Shaping a minibinder for a Burkholderiales antitoxin

The target is a Burkholderiales protein containing an antitoxin Xre/MbcA/ParS toxin-binding domain, and the sequence here may be just one domain of it. The site is mostly helical, with hydrophobic side chains accompanied by several lysines and arginines.

Target sequence: MPKAMVLGKATIQAAHALAISNAALARVIGLSEPTISRIASGARGIDPVSKAGQLALLLVRVFRSLDPLVGSDSKKRLDWLRSHNKALNGTPAVLIETPYGLVTTLSYLDGMRAAA

Starting binder, 94 residues: MKSFEERFLKFLEKFENGDSDKIKKFLEDFASKEEFEKDLEDLSKEEVKKLFDKFFAMFFRGLSKKFPNISDDELIDLLSFFFDLFEEFLEERR

This is the structural model for those sequences.
């Protein structure tokens, strides 16, 4: 399977696990909603070296860093994402929709995962 | 379906001592088992697709849990290998 198709599938799985809508995912990785739909159906991938691909990899890393901290419980994942986080000065679900917020959220989670 | 999940979870336990090549070997061994092929015989295309989506999610989460410092490139390579092994089971000609 091409790496672009693999990244597309991984991105959709991470977004699904984080309960991110197609509209929100479009904002996170800078693609149109119709393009997100094509990625979700498997009709298209995401090129890992593109700007969208790099943002998608960051989103995948957010899921990877969050999942060990809250386990498989989807409620705990959603609660964390949708709650104001004082250290981040914002709501992670909103913060990840900008590149700066996405990187900041990831760096925070990586710091927490390393201390755990 | 639960039998599949149980067998796949046991496979994931082998990650503790595995490197990239060993994980690929474990995937090959799992995919080649007669029990796996039997469990697919009675499934519709949509059921097989749902099962593989579930296995993908479990594999993706298992890698993240057991190998938290795996690089993005290595992760993509392992996921690509996963899809290559299971792609043939998505075709009508299986």
């Amino acid at each position: 399977m091409p790496k672009a198709m693999v990244l597309g599938k991984a991105t959709i799985q991470a977004a699904h696990a984080l309960a991110i809508s197609n509209a929100a995912l479009a904002r996170v990785i800078g693609l149109s909603e119709p393009t997100i739909s094509r990625i979700a159906s498997g009709a298209r991938g995401i090129d890992p070296v593109s700007k969208a691909g790099q943002l998608a990899l960051l989103l995948v890393r957010v899921f990877r860093s969050l999942d060990p901290l809250v386990g498989s419980d989807s409620k705990k994942r959603l609660d964390w994402l949708r709650s104001h986080n004082k250290a981040l000065n914002g709501t992670p679900a909103v913060l990840i929709e900008t590149p700066y917020g996405l990187v900041t959220t990831l760096s925070y989670l990586d710091g927490m995962r390393a201390a755990a | 379906m639960k039998s599949f999940e149980e067998r796949f979870l046991k496979f994931l336990e082998k990650f503790e001592n595995g490197d990239s090549d060993k994980i690929k070997k474990f995937l090959e061994d799992f995919a080649s088992k007669e029990e796996f092929e039997k469990d697919l015989e009675d499934l519709s295309k949509e059921e097989v697709k749902k099962l593989f989506d579930k296995f993908f999610a479990m594999f993706f989460r298992g890698l993240s849990k057991k190998f938290p410092n795996i690089s993005d490139d290595e992760l993509i390579d392992l996921l690509s290998f996963f899809f290559d092994l299971f792609e043939e089971f998505l075709e009508e000609r299986r």

The binder starts out meeting the target mainly through two helices. On helix 4, Phe56 rests against target Lys9, Ala10 and Gln13, and Phe60 against target Val60, Phe63 and Arg64. On helix 5, Ile76, Leu79 and Phe83 gather around target Val6.

Every structure here, and every gain, loss or tie, is a computational estimate rather than a measurement. Each variant is made from the current lead, initially the starting binder, and its substitutions carry forward only if it becomes the new lead.

Problem: Suppose binder leucine 79 were changed to valine. Would predicted binding be poorer?

Solution: Yes, far poorer. Leu79 on helix 5 touches target Val6, and with valine no reliable complex emerges. Both side chains are hydrophobic, so the cause may be valine's shorter reach or its poorer fit to a helix.

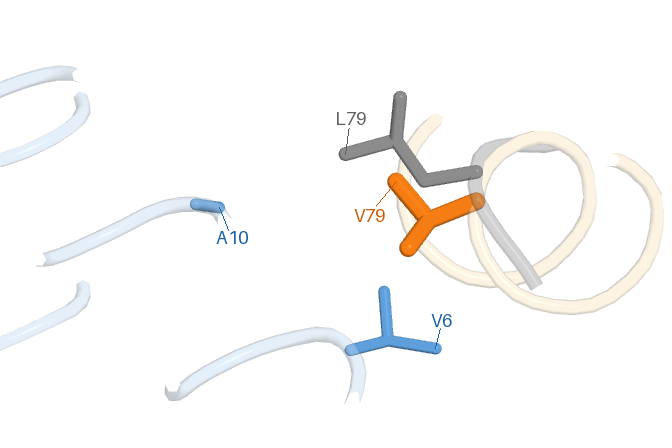
Leucine 79 to valine, overlaid on the earlier pose near target Val6 and Ala10, with the old side chain gray, the new one orange and target residues blue. Here and below, any dashes link polar atoms that lie close in one sampled model; some don't hold up in repeat predictions, and the text doesn't count them.

Problem: A variant changes binder phenylalanine 56 to methionine, serine 80 to arginine, phenylalanine 83 to methionine and aspartate 84 to tyrosine. Is it expected to bind better or worse?

Solution: Much worse, with no dependable placement on the target. In the lead, both rings touch target Lys9, while Ser80 and Asp84 hydrogen-bond to the backbone of target Met1. The four effects cannot be separated.

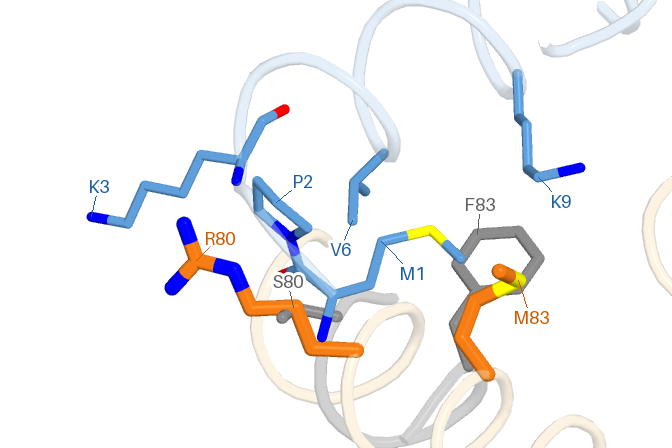
Phenylalanine 83 to methionine and serine 80 to arginine, overlaid on the earlier pose near target Met1, Val6 and Lys9.

Problem: Does changing binder phenylalanine 56 to tyrosine improve predicted binding?

Solution: No, it worsens it, and the docking becomes uncertain. Tyrosine adds only a hydroxyl, which may lack room or a hydrogen-bond partner where the ring meets target Lys9, Ala10 and Gln13.

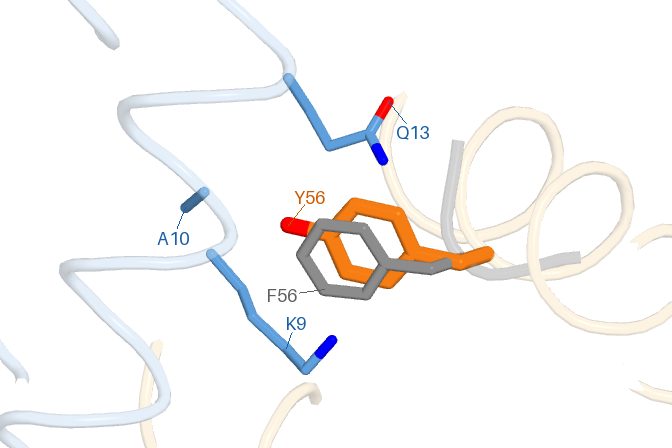
Phenylalanine 56 to tyrosine beside target Lys9, Ala10 and Gln13.

Problem: Can changing binder serine 80 to glutamine beat the current lead in predicted binding?

Solution: Yes, it can, and this becomes the current lead. Gln80 on helix 5 keeps the hydrogen bond to the target's Met1 backbone and also reaches target Val6. The added packing plausibly explains the gain, although binder Pro68 loses its backbone hydrogen bond to target Arg113.

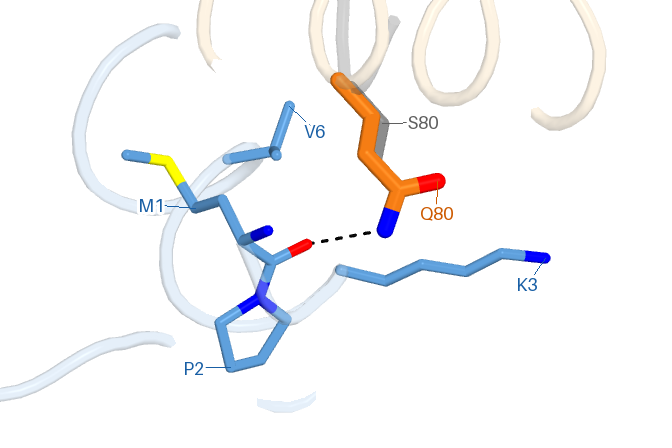
Serine 80 to glutamine beside target Met1 and Val6.

Problem: If binder phenylalanine 60 went to valine, aspartate 72 to glycine, isoleucine 76 to methionine and aspartate 84 to glutamate, would the modelled complex be more or less stable?

Solution: Far less stable, with no convincing bound arrangement. The variant gives up a ring lying against target Ala14, Val60 and Phe63, and Asp72's salt bridge to target Arg64. Either loss could matter, but neither is isolated here.

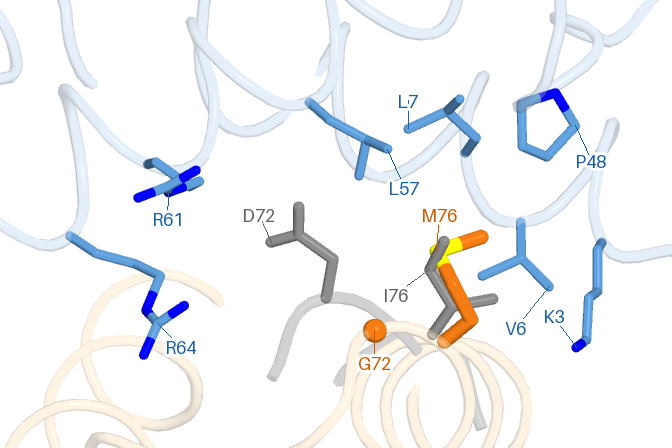
Isoleucine 76 to methionine and aspartate 72 to glycine near target Val6, Pro48, Leu57 and Arg64.

Problem: Suppose binder arginine 61 were changed to asparagine. Would predicted binding suffer?

Solution: No, it stays about the same, and the lead is kept. This helix 4 position still touches target Phe63. It loses a salt bridge to target Asp67 but no longer holds a positive charge near target Arg77, so the two effects may cancel.

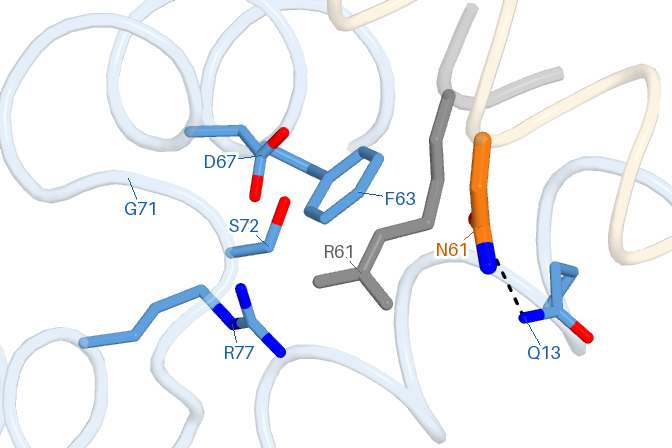
Arginine 61 to asparagine near target Phe63, Asp67 and Arg77.

Problem: A candidate changes binder phenylalanine 56 to arginine, arginine 61 to lysine, asparagine 69 to aspartate and isoleucine 76 to histidine. Does expected binding rise or drop?

Solution: It drops sharply, and the binder cannot be placed with confidence. Arg56 would bring positive charge toward target Lys9, and His76 would replace hydrophobic packing against target Lys3, Val6 and Pro48. Both are possible causes among four simultaneous changes.

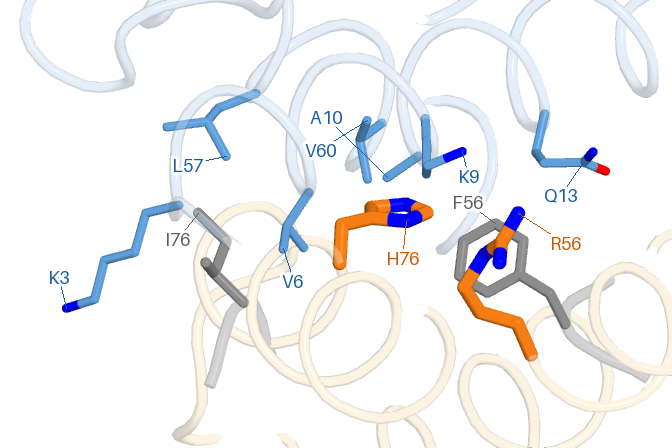
Phenylalanine 56 to arginine and isoleucine 76 to histidine, overlaid on the earlier pose near target Lys3, Val6, Lys9 and Gln13.

Problem: Is predicted binding better with binder serine 64 changed to arginine?

Solution: No, it is far worse, and no trustworthy complex appears. The small serine on helix 4 sits against the target's own Arg64. A long, positive side chain there probably brings both crowding and repulsion.

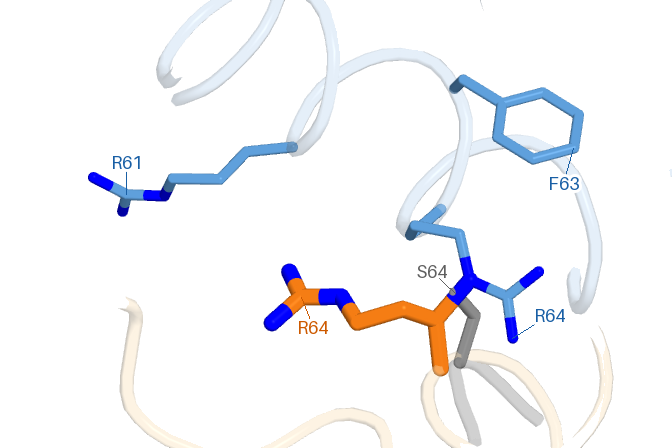
Binder serine 64 to arginine beside target Arg61, Phe63 and Arg64.

Problem: Can the binder with glutamine 80 changed to valine out-bind the current lead in the model?

Solution: No, it falls short. Valine still touches target Val6, but its side chain cannot hydrogen-bond to the backbone of target Met1. New packing between binder Asp84 and that methionine apparently does not compensate.

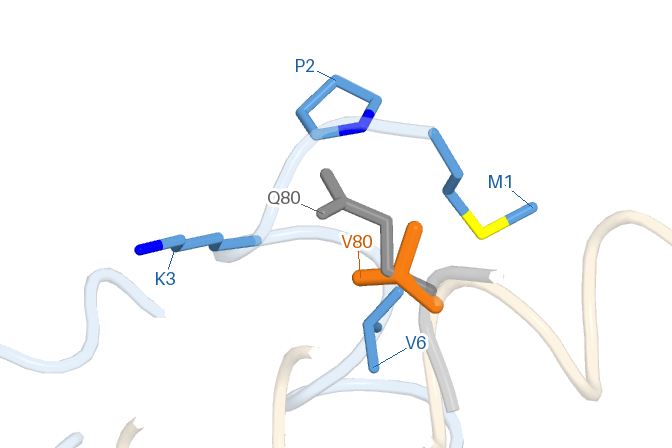
Glutamine 80 to valine beside target Met1 and Val6.

Problem: If binder glutamine 80 went to tryptophan, would the computed complex be more or less stable?

Solution: Less stable. The ring spreads over target Pro2, Lys3 and Val6, but target Met1 loses its hydrogen bonds from binder positions 80 and 84 and its contact with Phe83. Extra packing seems a poor trade for those interactions.

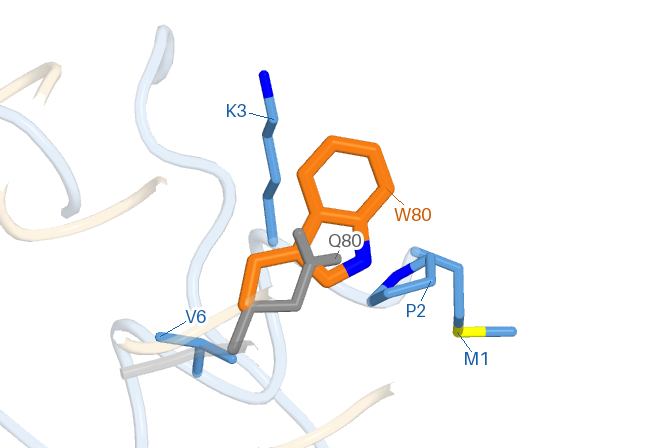
Glutamine 80 to tryptophan beside target Met1, Pro2, Lys3 and Val6.

Problem: Suppose binder alanine 57 went to threonine, proline 68 to tyrosine, leucine 75 to aspartate and leucine 79 to valine. Would predicted binding be poorer?

Solution: Yes, by a wide margin, leaving the docking unresolved. In the lead, Pro68 and Leu75 both contact target Arg64. Disturbing them may contribute, but Val79 was very damaging alone and could be enough.

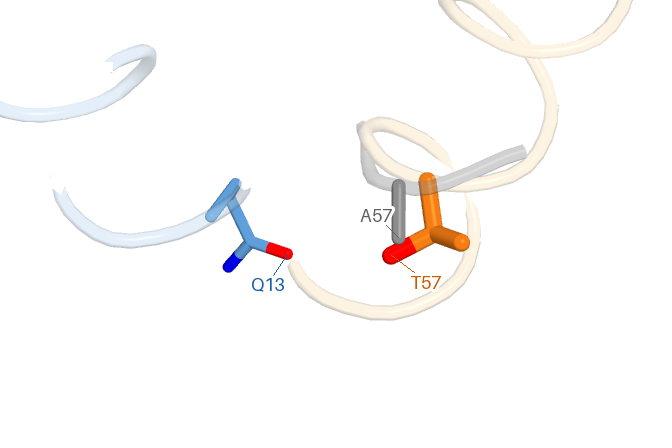
Alanine 57 to threonine, overlaid on the earlier pose near target Gln13.

Problem: Consider ordering the binder with aspartate 72 changed to histidine. Is it expected to bind better or worse?

Solution: Worse. His72 on helix 5 keeps the contact with target Leu57 but loses the salt bridge to target Arg64. Negative charge appears useful here, since the design slips even though binder Glu87 gains a bridge to target Lys9.

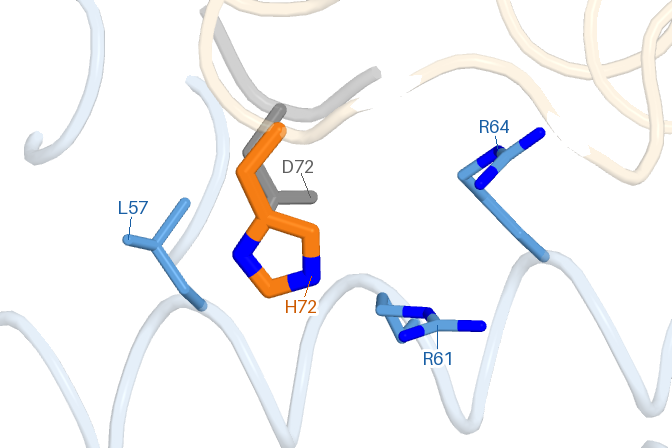
Aspartate 72 to histidine near target Leu57, Arg61 and Arg64.

Problem: Does changing binder isoleucine 76 to leucine improve modelled binding?

Solution: No, it is about the same, so isoleucine stays. Leucine keeps the contacts with target Lys3 and Pro48 and trades target Val6 for Leu7, while binder Gln80 also reaches Lys3. Either hydrophobic shape seems to fit.

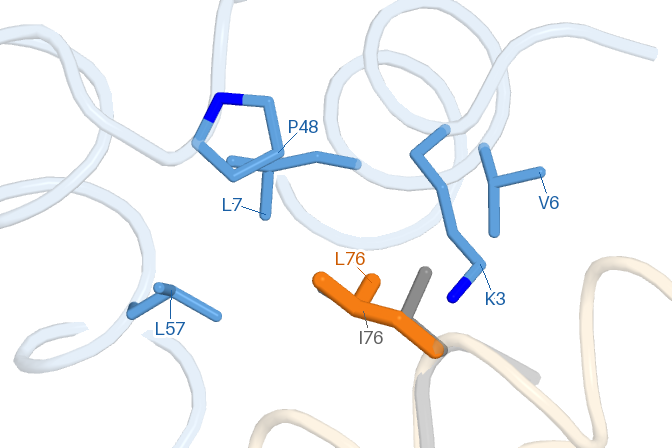
Isoleucine 76 to leucine among target Lys3, Val6, Leu7 and Pro48.

Problem: Can changing binder isoleucine 70 to leucine beat the current lead in predicted binding?

Solution: Yes, and this becomes the current lead, with Gln80 retained. Either residue at this loop position makes a backbone hydrogen bond to target Arg64, so the contacts do not explain the gain.

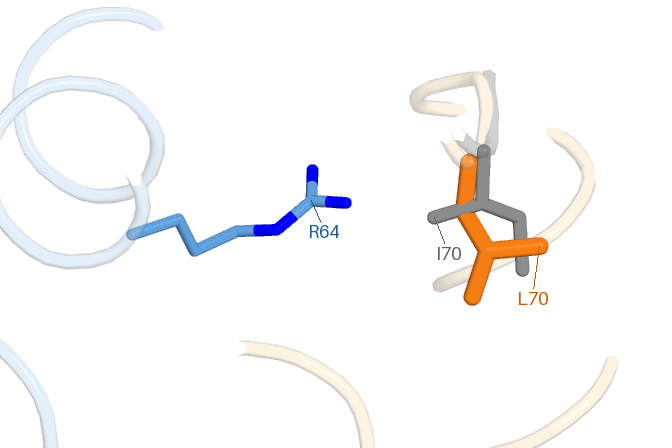
Isoleucine 70 to leucine near target Arg64.

Problem: If binder phenylalanine 60 went to glutamine, would the modelled complex be more or less stable?

Solution: Less stable. The ring spans target Ala10, Gln13, Ala14, Val60 and Phe63, whereas glutamine only touches Ala10 and hydrogen-bonds to Gln13. Binder Ile76 also loses target Val6 and Leu7. A polar bond probably cannot replace coverage of this largely hydrophobic patch.

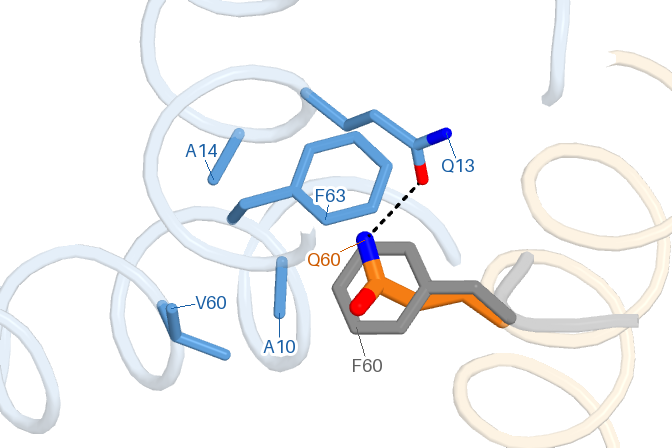
Phenylalanine 60 to glutamine among target Ala10, Gln13, Ala14, Val60 and Phe63.

Problem: Suppose binder phenylalanine 56 were changed to valine. Would predicted binding weaken?

Solution: Yes, greatly, and no credible bound structure remains. Valine is probably too short to cover target Lys9 and Gln13 as the ring does. Together with the tyrosine result, this suggests that both size and nonpolar character matter.

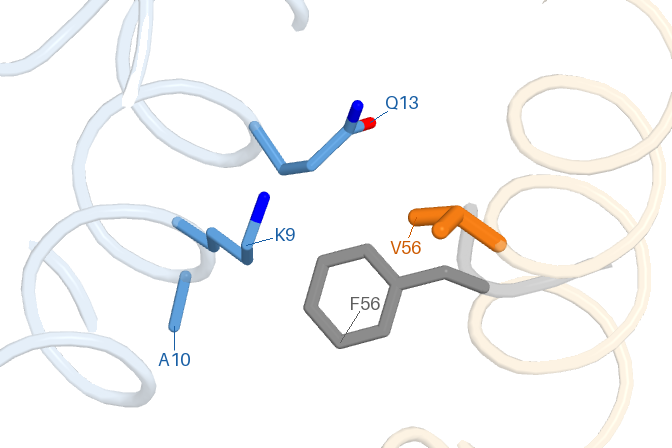
Phenylalanine 56 to valine, overlaid on the earlier pose near target Lys9, Ala10 and Gln13.

Problem: A variant changes binder phenylalanine 56 to tryptophan, arginine 61 to tyrosine, proline 68 to leucine and aspartate 84 to serine. Is it expected to bind better or worse?

Solution: Much worse, and the binder shifts on the target. Trp56 moves from target Lys9 to Ala10, Tyr61 from target Phe63 to Pro68, and Leu68 meets target Arg113. Binder positions 68 and 70 lose their backbone bonds to target Arg64, Ser84 has no lasting contact, and Phe60 leaves target Gln13 and Ala14. Added bulk may drive the shift, though no single substitution can be blamed.

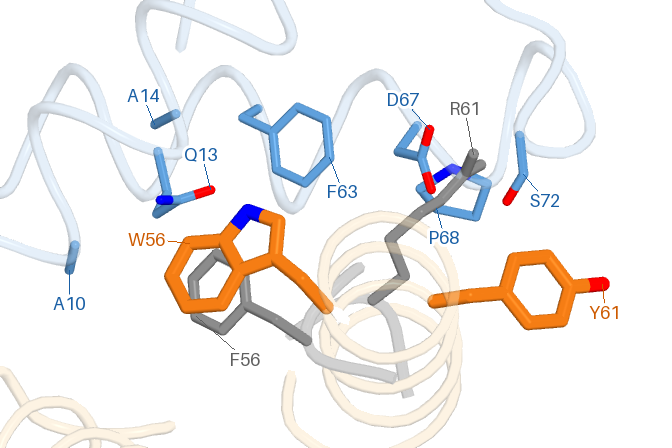
Phenylalanine 56 to tryptophan and arginine 61 to tyrosine, with the old binder overlaid on the new pose, near target Ala10, Gln13, Phe63 and Pro68.

Problem: Is predicted binding better after changing binder alanine 57 to lysine, arginine 61 to methionine, isoleucine 76 to leucine and phenylalanine 83 to lysine?

Solution: Yes, better, and all four carry forward. Lys57 lies against target Gln13, which alanine only grazed. Met61 keeps the contact with target Phe63 without a like charge near target Arg77. Leu76 gives up target Val6 but adds Pro48 and Leu57, and Lys83 meets target Met5 and Val6 instead of Met1 and Lys9.

Elsewhere, binder Asp53 gains a salt bridge to target Lys9, Phe56 trades target Gln13 for Val6, and Gln80 leaves target Met1 and Val6 to hydrogen-bond with the Lys3 backbone. The credit belongs to the group, since Leu76 alone was neutral in an earlier lead and the others were not tried singly.

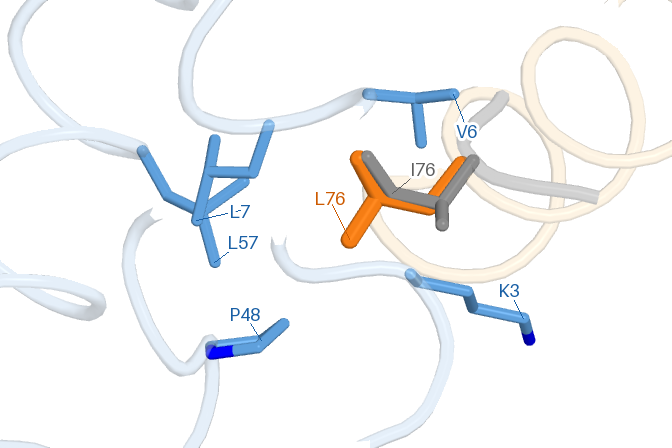
Isoleucine 76 to leucine among target Lys3, Val6, Leu7, Pro48 and Leu57.

This variant is the best overall and is predicted to bind far better than the starting binder. Its accumulated substitutions give Lys57, Met61, Leu70, Leu76, Gln80 and Lys83.

Final binder: MKSFEERFLKFLEKFENGDSDKIKKFLEDFASKEEFEKDLEDLSKEEVKKLFDKFFKMFFMGLSKKFPNLSDDELLDLLQFFKDLFEEFLEERR

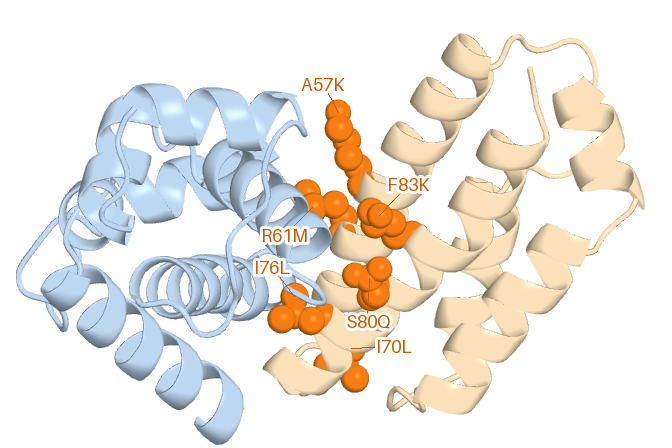
The whole final complex, with the target pale blue, the binder pale orange and side chains that differ from the start as orange spheres.

The predictions favor a hydrophobic core of binder contacts: phenylalanine at 56 beside target Lys9, phenylalanine at 60 across target Ala10, Val60 and Phe63, leucine at 79 on target Val6, and leucine or isoleucine at 76. Around this core they favor a small serine at 64, aspartate at 72 to pair with target Arg64 or Arg61, and glutamine at 80, which can both pack and hydrogen-bond to the target's N-terminal backbone. They also prefer leucine at 70, in the loop whose backbone holds target Arg64, while binder position 61 can do without a salt bridge.

The predictions argue against shortening binder positions 56 or 79 to valine, adding polarity at 56 or 60, placing arginine at 64, removing the negative charge at 72, or trading the hydrogen bond at 80 for packing alone.